Q: What is the target, and how does the starting design sit on it?

Target: MDNVKWLFWDIGGTLVNEEKCYIKRITDTVSRQREKQKKYSYDDIYQAMVQASVEYKQPYATALKSLGIEEFEPYPRELEALYDNSIGVLERLHKIYKMGIIANQSLGTSKRLTEYGLIKYFDIILASAEEGLEKPDISFYERALQKSKCNAINAVMIGDRLDNDIYPAKRIGMKTIWIKQGFGGMQIPKSKEYEPDYTIENLDELIELLG

Starting binder: MEEISLEDFMKTPEYKELAQWAARKLLKAKGGDPAEASPLDITVEDLKNYDWTDPPDHDQNIVIAFREAAR

A model of the two together, with the target as the first chain:
């Protein structure tokens, strides 16, 4: 990739592995419905979440609505963990590029990045709750370019969702790398505008692309 | 388990976060610019009626807290 100066990163499903969170959340959902004498299997909920992701929708909330389940189980944030190679890849690329976060996240994002040991890699942190903007809105990406003072052609967006990470970044003229992890990795481009410039299956492939 | 009244929950940054989310979505649905949205334009009734299928998982935990406070 030529002339790249900034890397912008998603958090969930990209740097932070949410798999254990979803396993517990689905399991808890099954258990609560069974207490209400409603029989859903783990796979019923899992497949509804996959379908929601393929439709470019929020997996859990959409799945529950499609199944007629009204109560959310809590998302167990304490089960979040970095992907094995998150730190190693960030440590390598931090020496070459300036880096920023563009994430749909609740308040307290910098504290959580500190707890993961990631805060030191990022010059800019844009979280939706703190900025009052969100993905996939183009305004959120424009703010990232404004704060970085970076032209879109010199920036890369790295994320796991075609709808939230790839599409808006392409629309503003950024380069795009889609990482096929989690429910976002099961998506399929709806049109050419959703096609990433590069697709990877794990973070170590970024060293070959960018290193 | 500590429970919070709706009045007290409305004073929290968590309530403002939910209201801001709803404000952006409702303004966008009317053809407005979501960047111009204000949580101050959102009533409790708007939040009770909002279809919470779009926020991120972390904000879904706040939806749970709001529903408990509003009951």
């Amino acid at each position: 990739m030529d002339n790249v100066k900034w890397l912008f990163w998603d958090i969930g499903g990209t740097l932070v592995n949410e798999e254990k969170c979803y396993i517990k959340r689905i399991t808890d959902t099954v258990s609560r419905q069974r207490e209400k004498q409603k029989k859903y299997s783990y796979d019923d909920i899992y497949q509804a979440m996959v379908q929601a992701s393929v439709e470019y929708k929020q997996p859990y909330a959409t799945a529950l609505k499609s199944l007629g389940i009204e109560e959310f189980e809590p998302y167990p944030r304490e089960l979040e963990a970095l992907y094995d190679n998150s730190i190693g890849v960030l440590e390598r690329l931090h020496k070459i590029y300036k880096m920023g976060i563009i994430a749909n996240q609740s308040l307290g994002t910098s504290k959580r990045l500190t707890e993961y040991g990631l805060i030191k890699y990022f010059d800019i942190i844009l979280a939706s709750a703190e900025e009052g903007l969100e993905k996939p809105d183009i305004s959120f990406y424009e703010r990232a370019l404004q704060k970085s003072k970076c032209n879109a052609i010199n920036a890369v967006m790295i994320g796991d969702r075609l709808d939230n990470d790839i599409y808006p970044a392409k629309r503003i003229g950024m380069k795009t790398i889609w990482i096929k992890q989690g429910f976002g990795g099961m998506q399929i481009p709806k049109s050419k505008e959703y096609e990433p410039d590069y697709t990877i299956e794990n973070l170590d492939e970024l060293i070959e692309l960018l290193g | 388990m500590e429970e919070i009244s709706l009045e007290d929950f409305m004073k929290t940054p968590e309530y403002k976060e939910l209201a801001q989310w709803a404000a952006r979505k409702l303004l966008k649905a009317k053809g407005g610019d979501p960047a111009e949205a204000s949580p101050l334009d959102i009533t409790v009734e708007d939040l009770k009626n909002y279809d919470w299928t779009d926020p991120p998982d972390h904000d879904q935990n706040i939806v749970i807290a709001f529903r408990e406070a509003a009951r």

A: The target is a Eubacteriales HAD-superfamily hydrolase (subfamily IA, variant 1), and the design is a 71-residue minibinder. Its helix 4 lies against target F72, P74 and Y75, while helix 2 forms salt bridges with target E134 and D137. All structures and binding effects here are computed, not measured, and may be mistaken.

Q: Should E17V, R24F, D57E and R67Q go forward together?

A: No; they are predicted to undermine binding. Binder F24 cannot keep the salt bridge to target E134, and the longer E57 leaves target Y22 and R25 for R161. Either change could contribute.

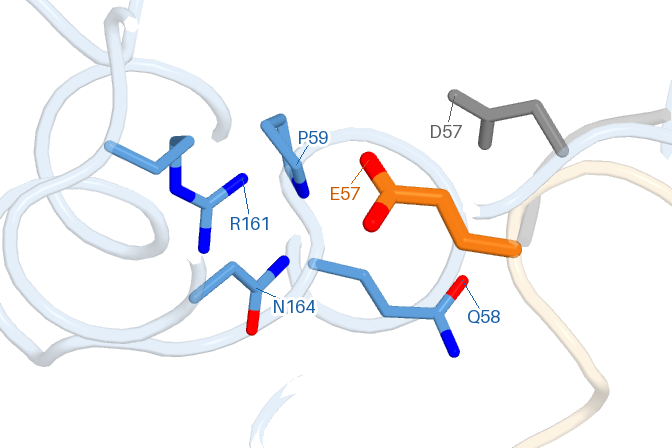
D57E near target Q58, P59, R161 and N164, with the old binder overlaid on the new pose (old side chain gray, new orange, target residues blue). Dashes in these pictures mark polar contacts in a single prediction; the description keeps to bonds found in a majority of the models.

Q: How do E17R, R24Q, D57G and V63Y alter the interaction?

A: The predicted interaction is greatly diminished. No reliable pose emerges, so the new contacts are unknown, though glycine removes the binder carboxylate that paired with target R25.

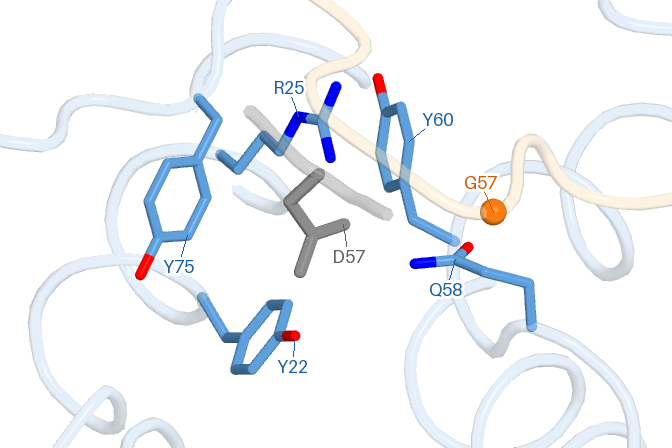
D57G, overlaid on the earlier pose, near target Y22, R25 and Q58.

Q: Do Q20H, P55M, Q60L and I62L raise binding?

A: They do in the prediction, and this mutant becomes the current lead. In helix 4, L60 trades hydrogen bonds to target R25 and Q58 for packing between A61 and F72, a nonpolar patch that plausibly suits leucine. Binder D57 loses its salt bridge to target R25 but escapes the like charge of E18 and bonds to the Y60 backbone. The other swapped residues make little or no contact, but credit cannot be assigned singly.

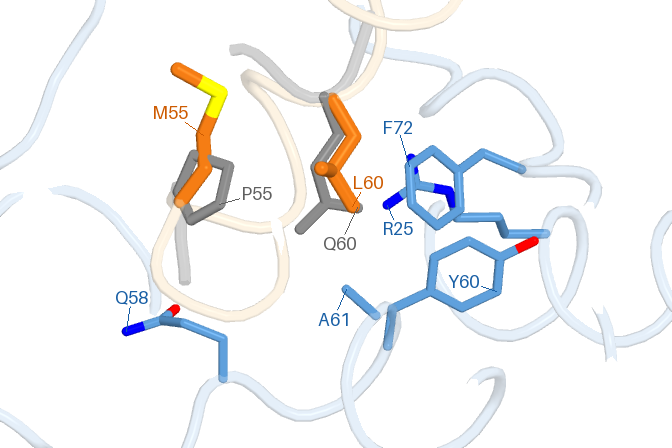
Q60L and P55M near target Q58, A61 and F72.

Q: Should R24H, K28P, D54E and I64V be added?

A: No; predicted binding falls sharply. Helix 2 loses the salt bridges from R24 and K28 to target E134 and D137, and proline may distort it. The shorter V64 no longer reaches target P74.

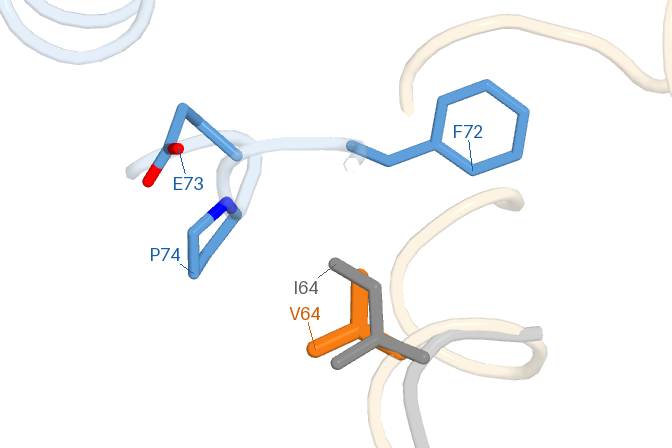
I64V beside target F72, E73 and P74.

Q: How does K25R alter the interaction?

A: It leaves the modelled interaction about the same. Either positive side chain on helix 2 pairs with target E134, and the current lead keeps lysine.

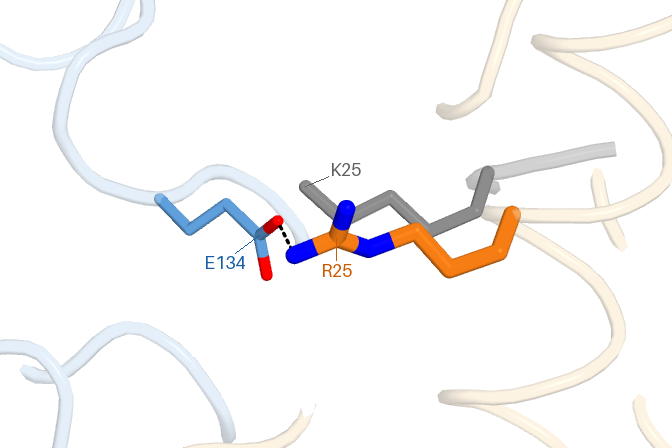
K25R beside target E134.

Q: Do P13K, E17A, T53N and D57N raise binding?

A: They don't; predicted binding is far lower, with no dependable pose. In the current lead, E17 rests against target S106, L107 and A129, T53 against A61 and K65, and D57 against P59 and Y60, so several patches are at risk together.

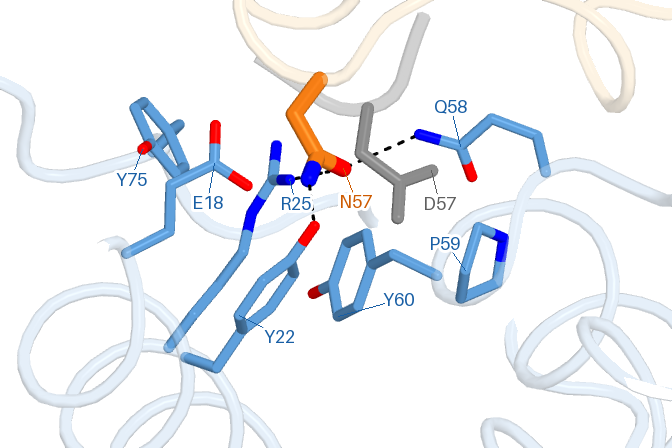
D57N near target Y22, R25, P59 and Y60.

Q: Should R67Q go forward alone?

A: It is optional, as predicted binding barely moves, and it is not kept. The binder loses a hydrogen bond to the backbone of target E70, which suggests that bond is dispensable.

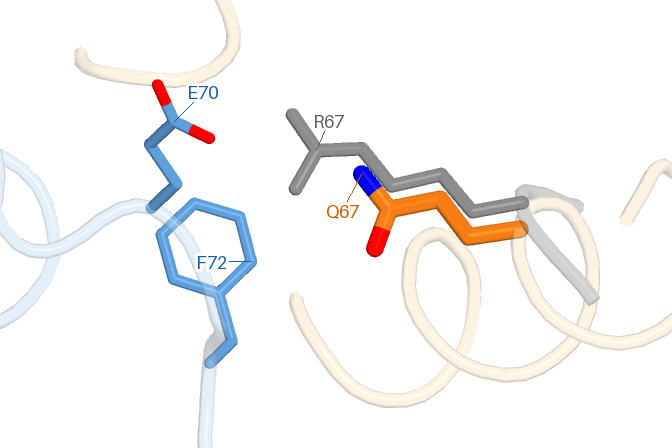
R67Q beside target E70 and F72.

Q: What does W21F do to the interaction?

A: The predicted interaction is enhanced, making this the current lead. The smaller ring on helix 2 only grazes target E134, while binder K25 gains packing against E134 and binder T53 against target T62. Removing bulk may let neighbours settle closer.

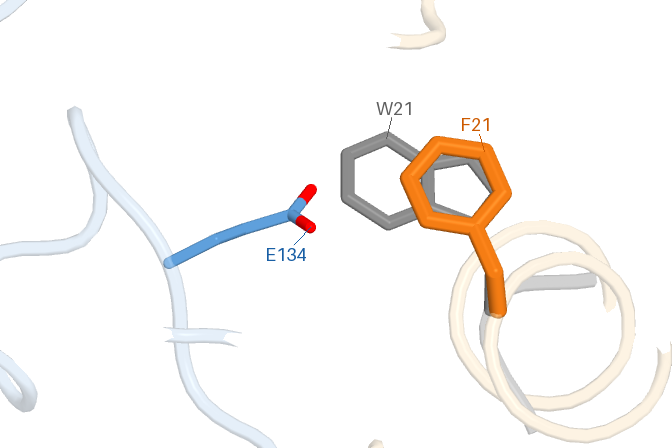
W21F beside target E134.

Q: Do P13E, E17Q, R24T and R67L raise binding?

A: They don't; they lower predicted binding greatly. Binder Q17 loses the hydrogen bond to target L107's backbone, and the short, neutral T24 cannot pair with target E134, probably loosening helix 2. The bond to target E70 also goes.

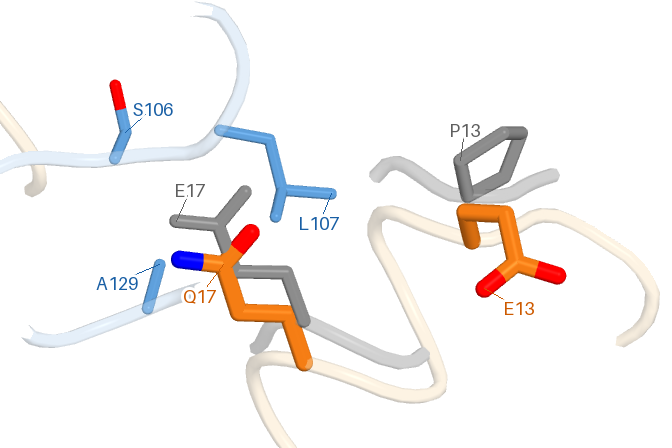
E17Q and P13E near target S106, L107 and A129.

Q: Should F21Y, L26R, K30N and L60Q be adopted?

A: No; they are expected to weaken binding. Binder Q60 regains its hydrogen bond to target R25 but loses packing against A61. That fits a preference for leucine, although the other swaps, with little or no target contact, could also matter.

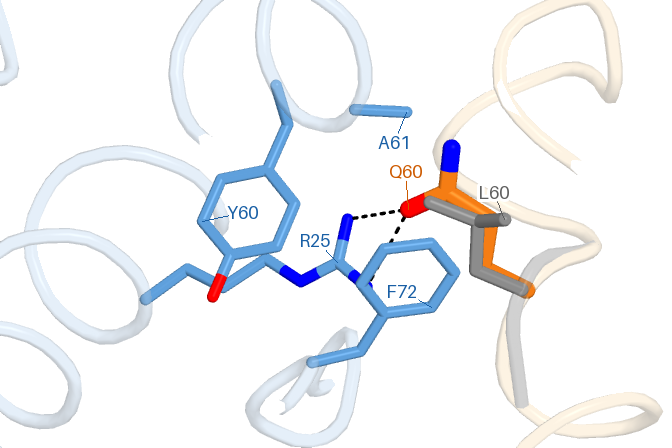
L60Q near target R25, A61 and F72.

Q: How does Y50Q alter the interaction?

A: The computed interaction is diminished. Neither side chain at this loop position steadily touches the target, yet binder K25 loses its salt bridge to target E134 as K28 gains one. Tyrosine may support the binder's own shape.

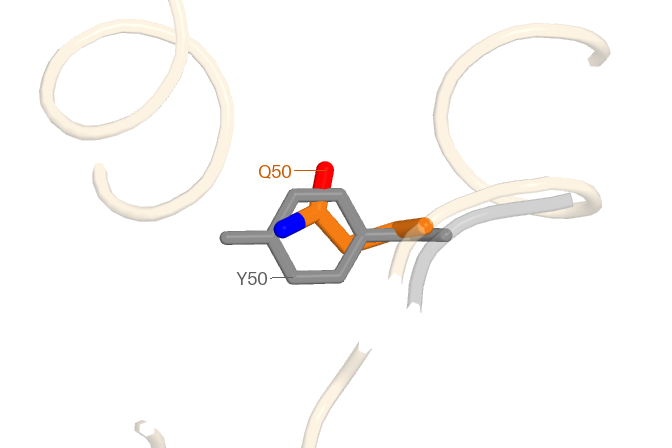
Y50Q, with no target residue near enough to draw.

Q: Does A65I raise binding?

A: It doesn't; predicted binding is flat, and alanine stays. Neither residue at this helix 4 position makes lasting target contact, so the extra bulk apparently goes unused.

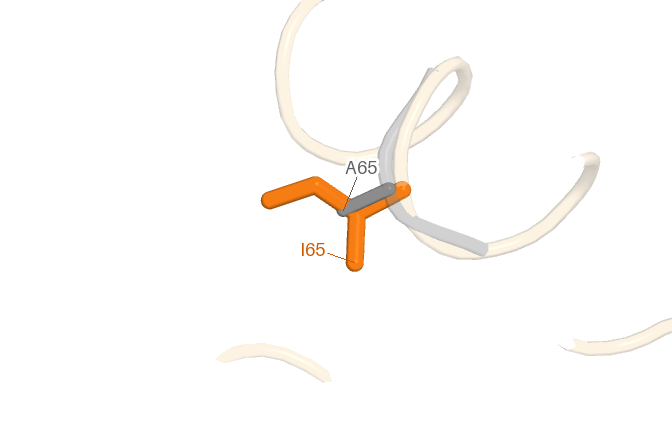
A65I, with no target residue in drawing range.

Q: Should E17L, K28Y, W52L and M55Y go forward?

A: No; they severely undermine predicted binding. They remove the binder's charge opposite target D137, its tryptophan against target F72 and its glutamate beside target L107. The pose is too uncertain to show which matters most.

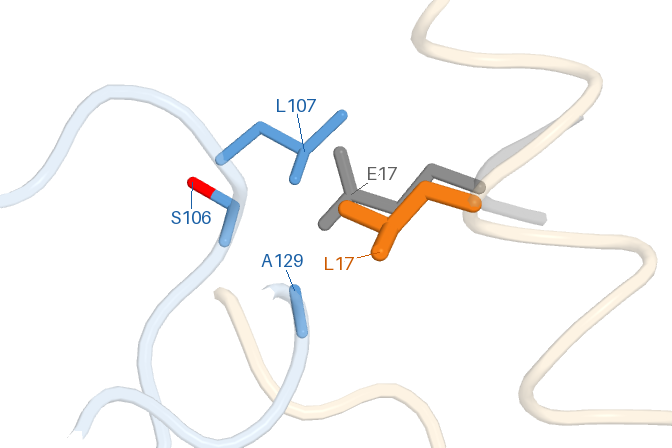
E17L, overlaid on the earlier pose, near target S106, L107 and A129.

Q: How do D54L, D57N, I64H and R67Y affect the interaction?

A: It is greatly diminished in the prediction, and the mutant cannot be placed reliably. In the current lead, D57 hydrogen-bonds to target Y22 and the Y60 backbone, which neutral asparagine might do less well, but that swap is not isolated.

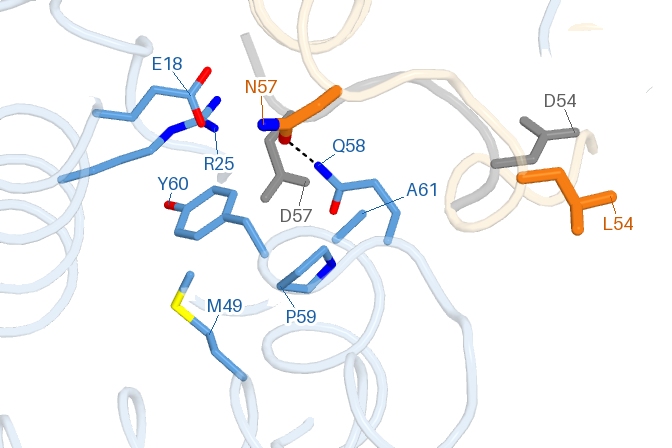
D57N and D54L near target R25, Q58, P59 and Y60.

Q: Does I64H alone raise binding?

A: It doesn't; predicted binding drops steeply. Isoleucine spans target F72, E73 and P74, whereas histidine keeps only P74. A flat, polar ring seems a poor match for this largely nonpolar surface, which could explain much of the previous result.

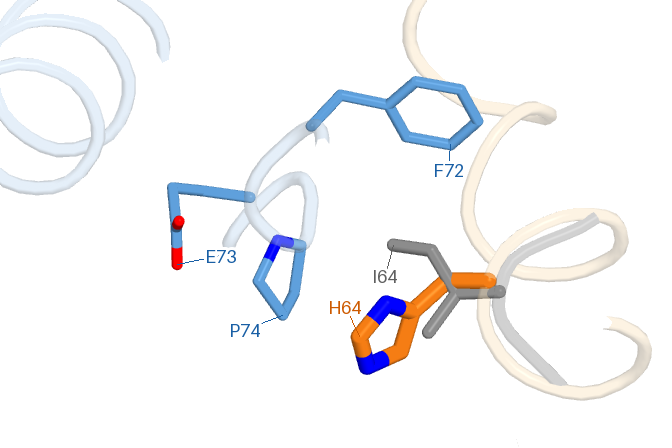
I64H beside target F72, E73 and P74.

Q: Should E17M, F21M, K28R and D57N be included?

A: No; expected binding is much weaker, with no trustworthy pose to explain it. Both binder acids being replaced hydrogen-bond to the target's backbone, at L107 and Y60, so their loss is a possible cause.

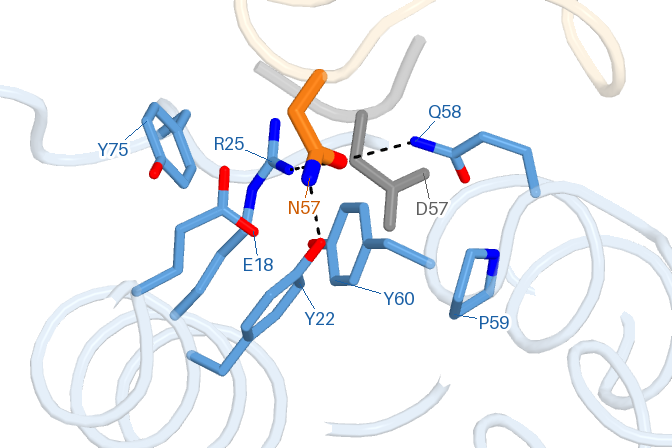
D57N near target E18, Y22, R25 and Y60.

Q: How does L60M alter the interaction?

A: The modelled interaction is greatly diminished, although methionine still lies against target A61 and F72. Binder H58 loses packing on target Q105, and binder I64 on target E73. The longer, flexible chain may shift helix 4, but the contacts hardly explain so large a drop.

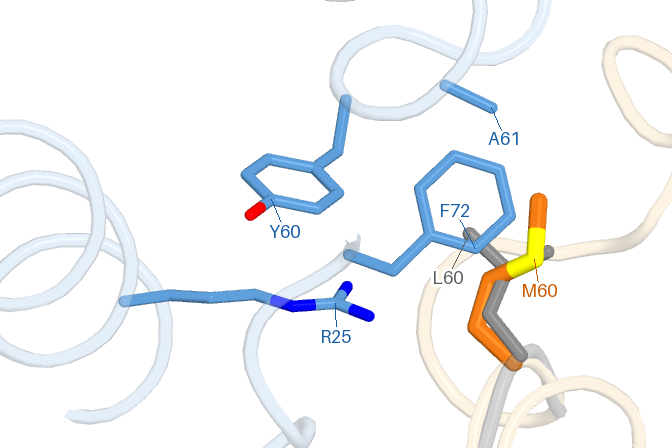
L60M near target A61 and F72.

Q: Does H58W raise binding?

A: It doesn't; it lowers predicted binding. Tryptophan on helix 4 reaches target N104 and S106 but gives up histidine's packing and hydrogen bond with R77. This polar site may fit the smaller ring better.

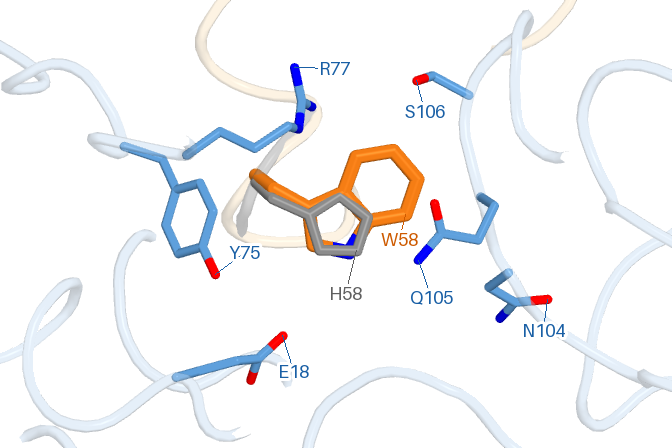
H58W near target Y75, R77, N104, Q105 and S106.

Q: Which design comes out best overall?

A: The one carrying Q20H, W21F, P55M, Q60L and I62L. It has a confidently modelled interface and is predicted to bind far better than the start.

Final binder: MEEISLEDFMKTPEYKELAHFAARKLLKAKGGDPAEASPLDITVEDLKNYDWTDMPDHDLNLVIAFREAAR

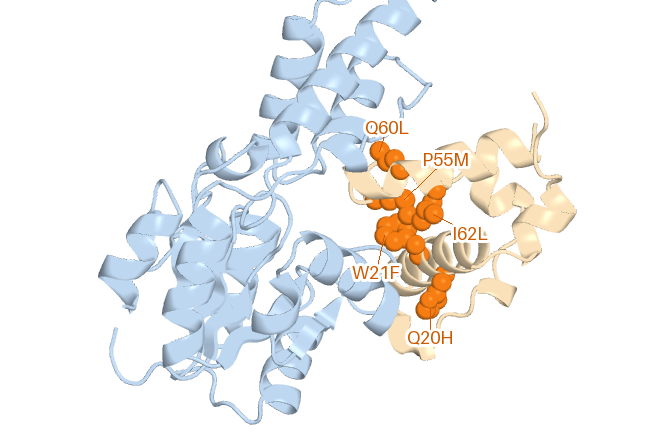
The final complex, with the target pale blue, the binder pale orange and side chains that differ from the start as orange spheres.

Q: What does this target want from a binder?

A: The predictions favor branched, nonpolar side chains on helix 4: L60 against target A61 and F72, and I64 across F72, E73 and P74. Methionine at 60 or histidine at 64 is very costly. Nearby, they favor binder H58 over tryptophan and, less certainly, D57 facing target Y22 and Y60.

On helix 2, they favor E17 beside target L107, positive residues at 24, 25 and 28 opposite target E134 and D137, and phenylalanine over tryptophan at 21. Support for binder positions 17, 24, 28 and 57 comes only from combined swaps. Overall, the predictions argue against stripping these charges, or assuming that a residue without target contact, such as binder Y50, is free to change.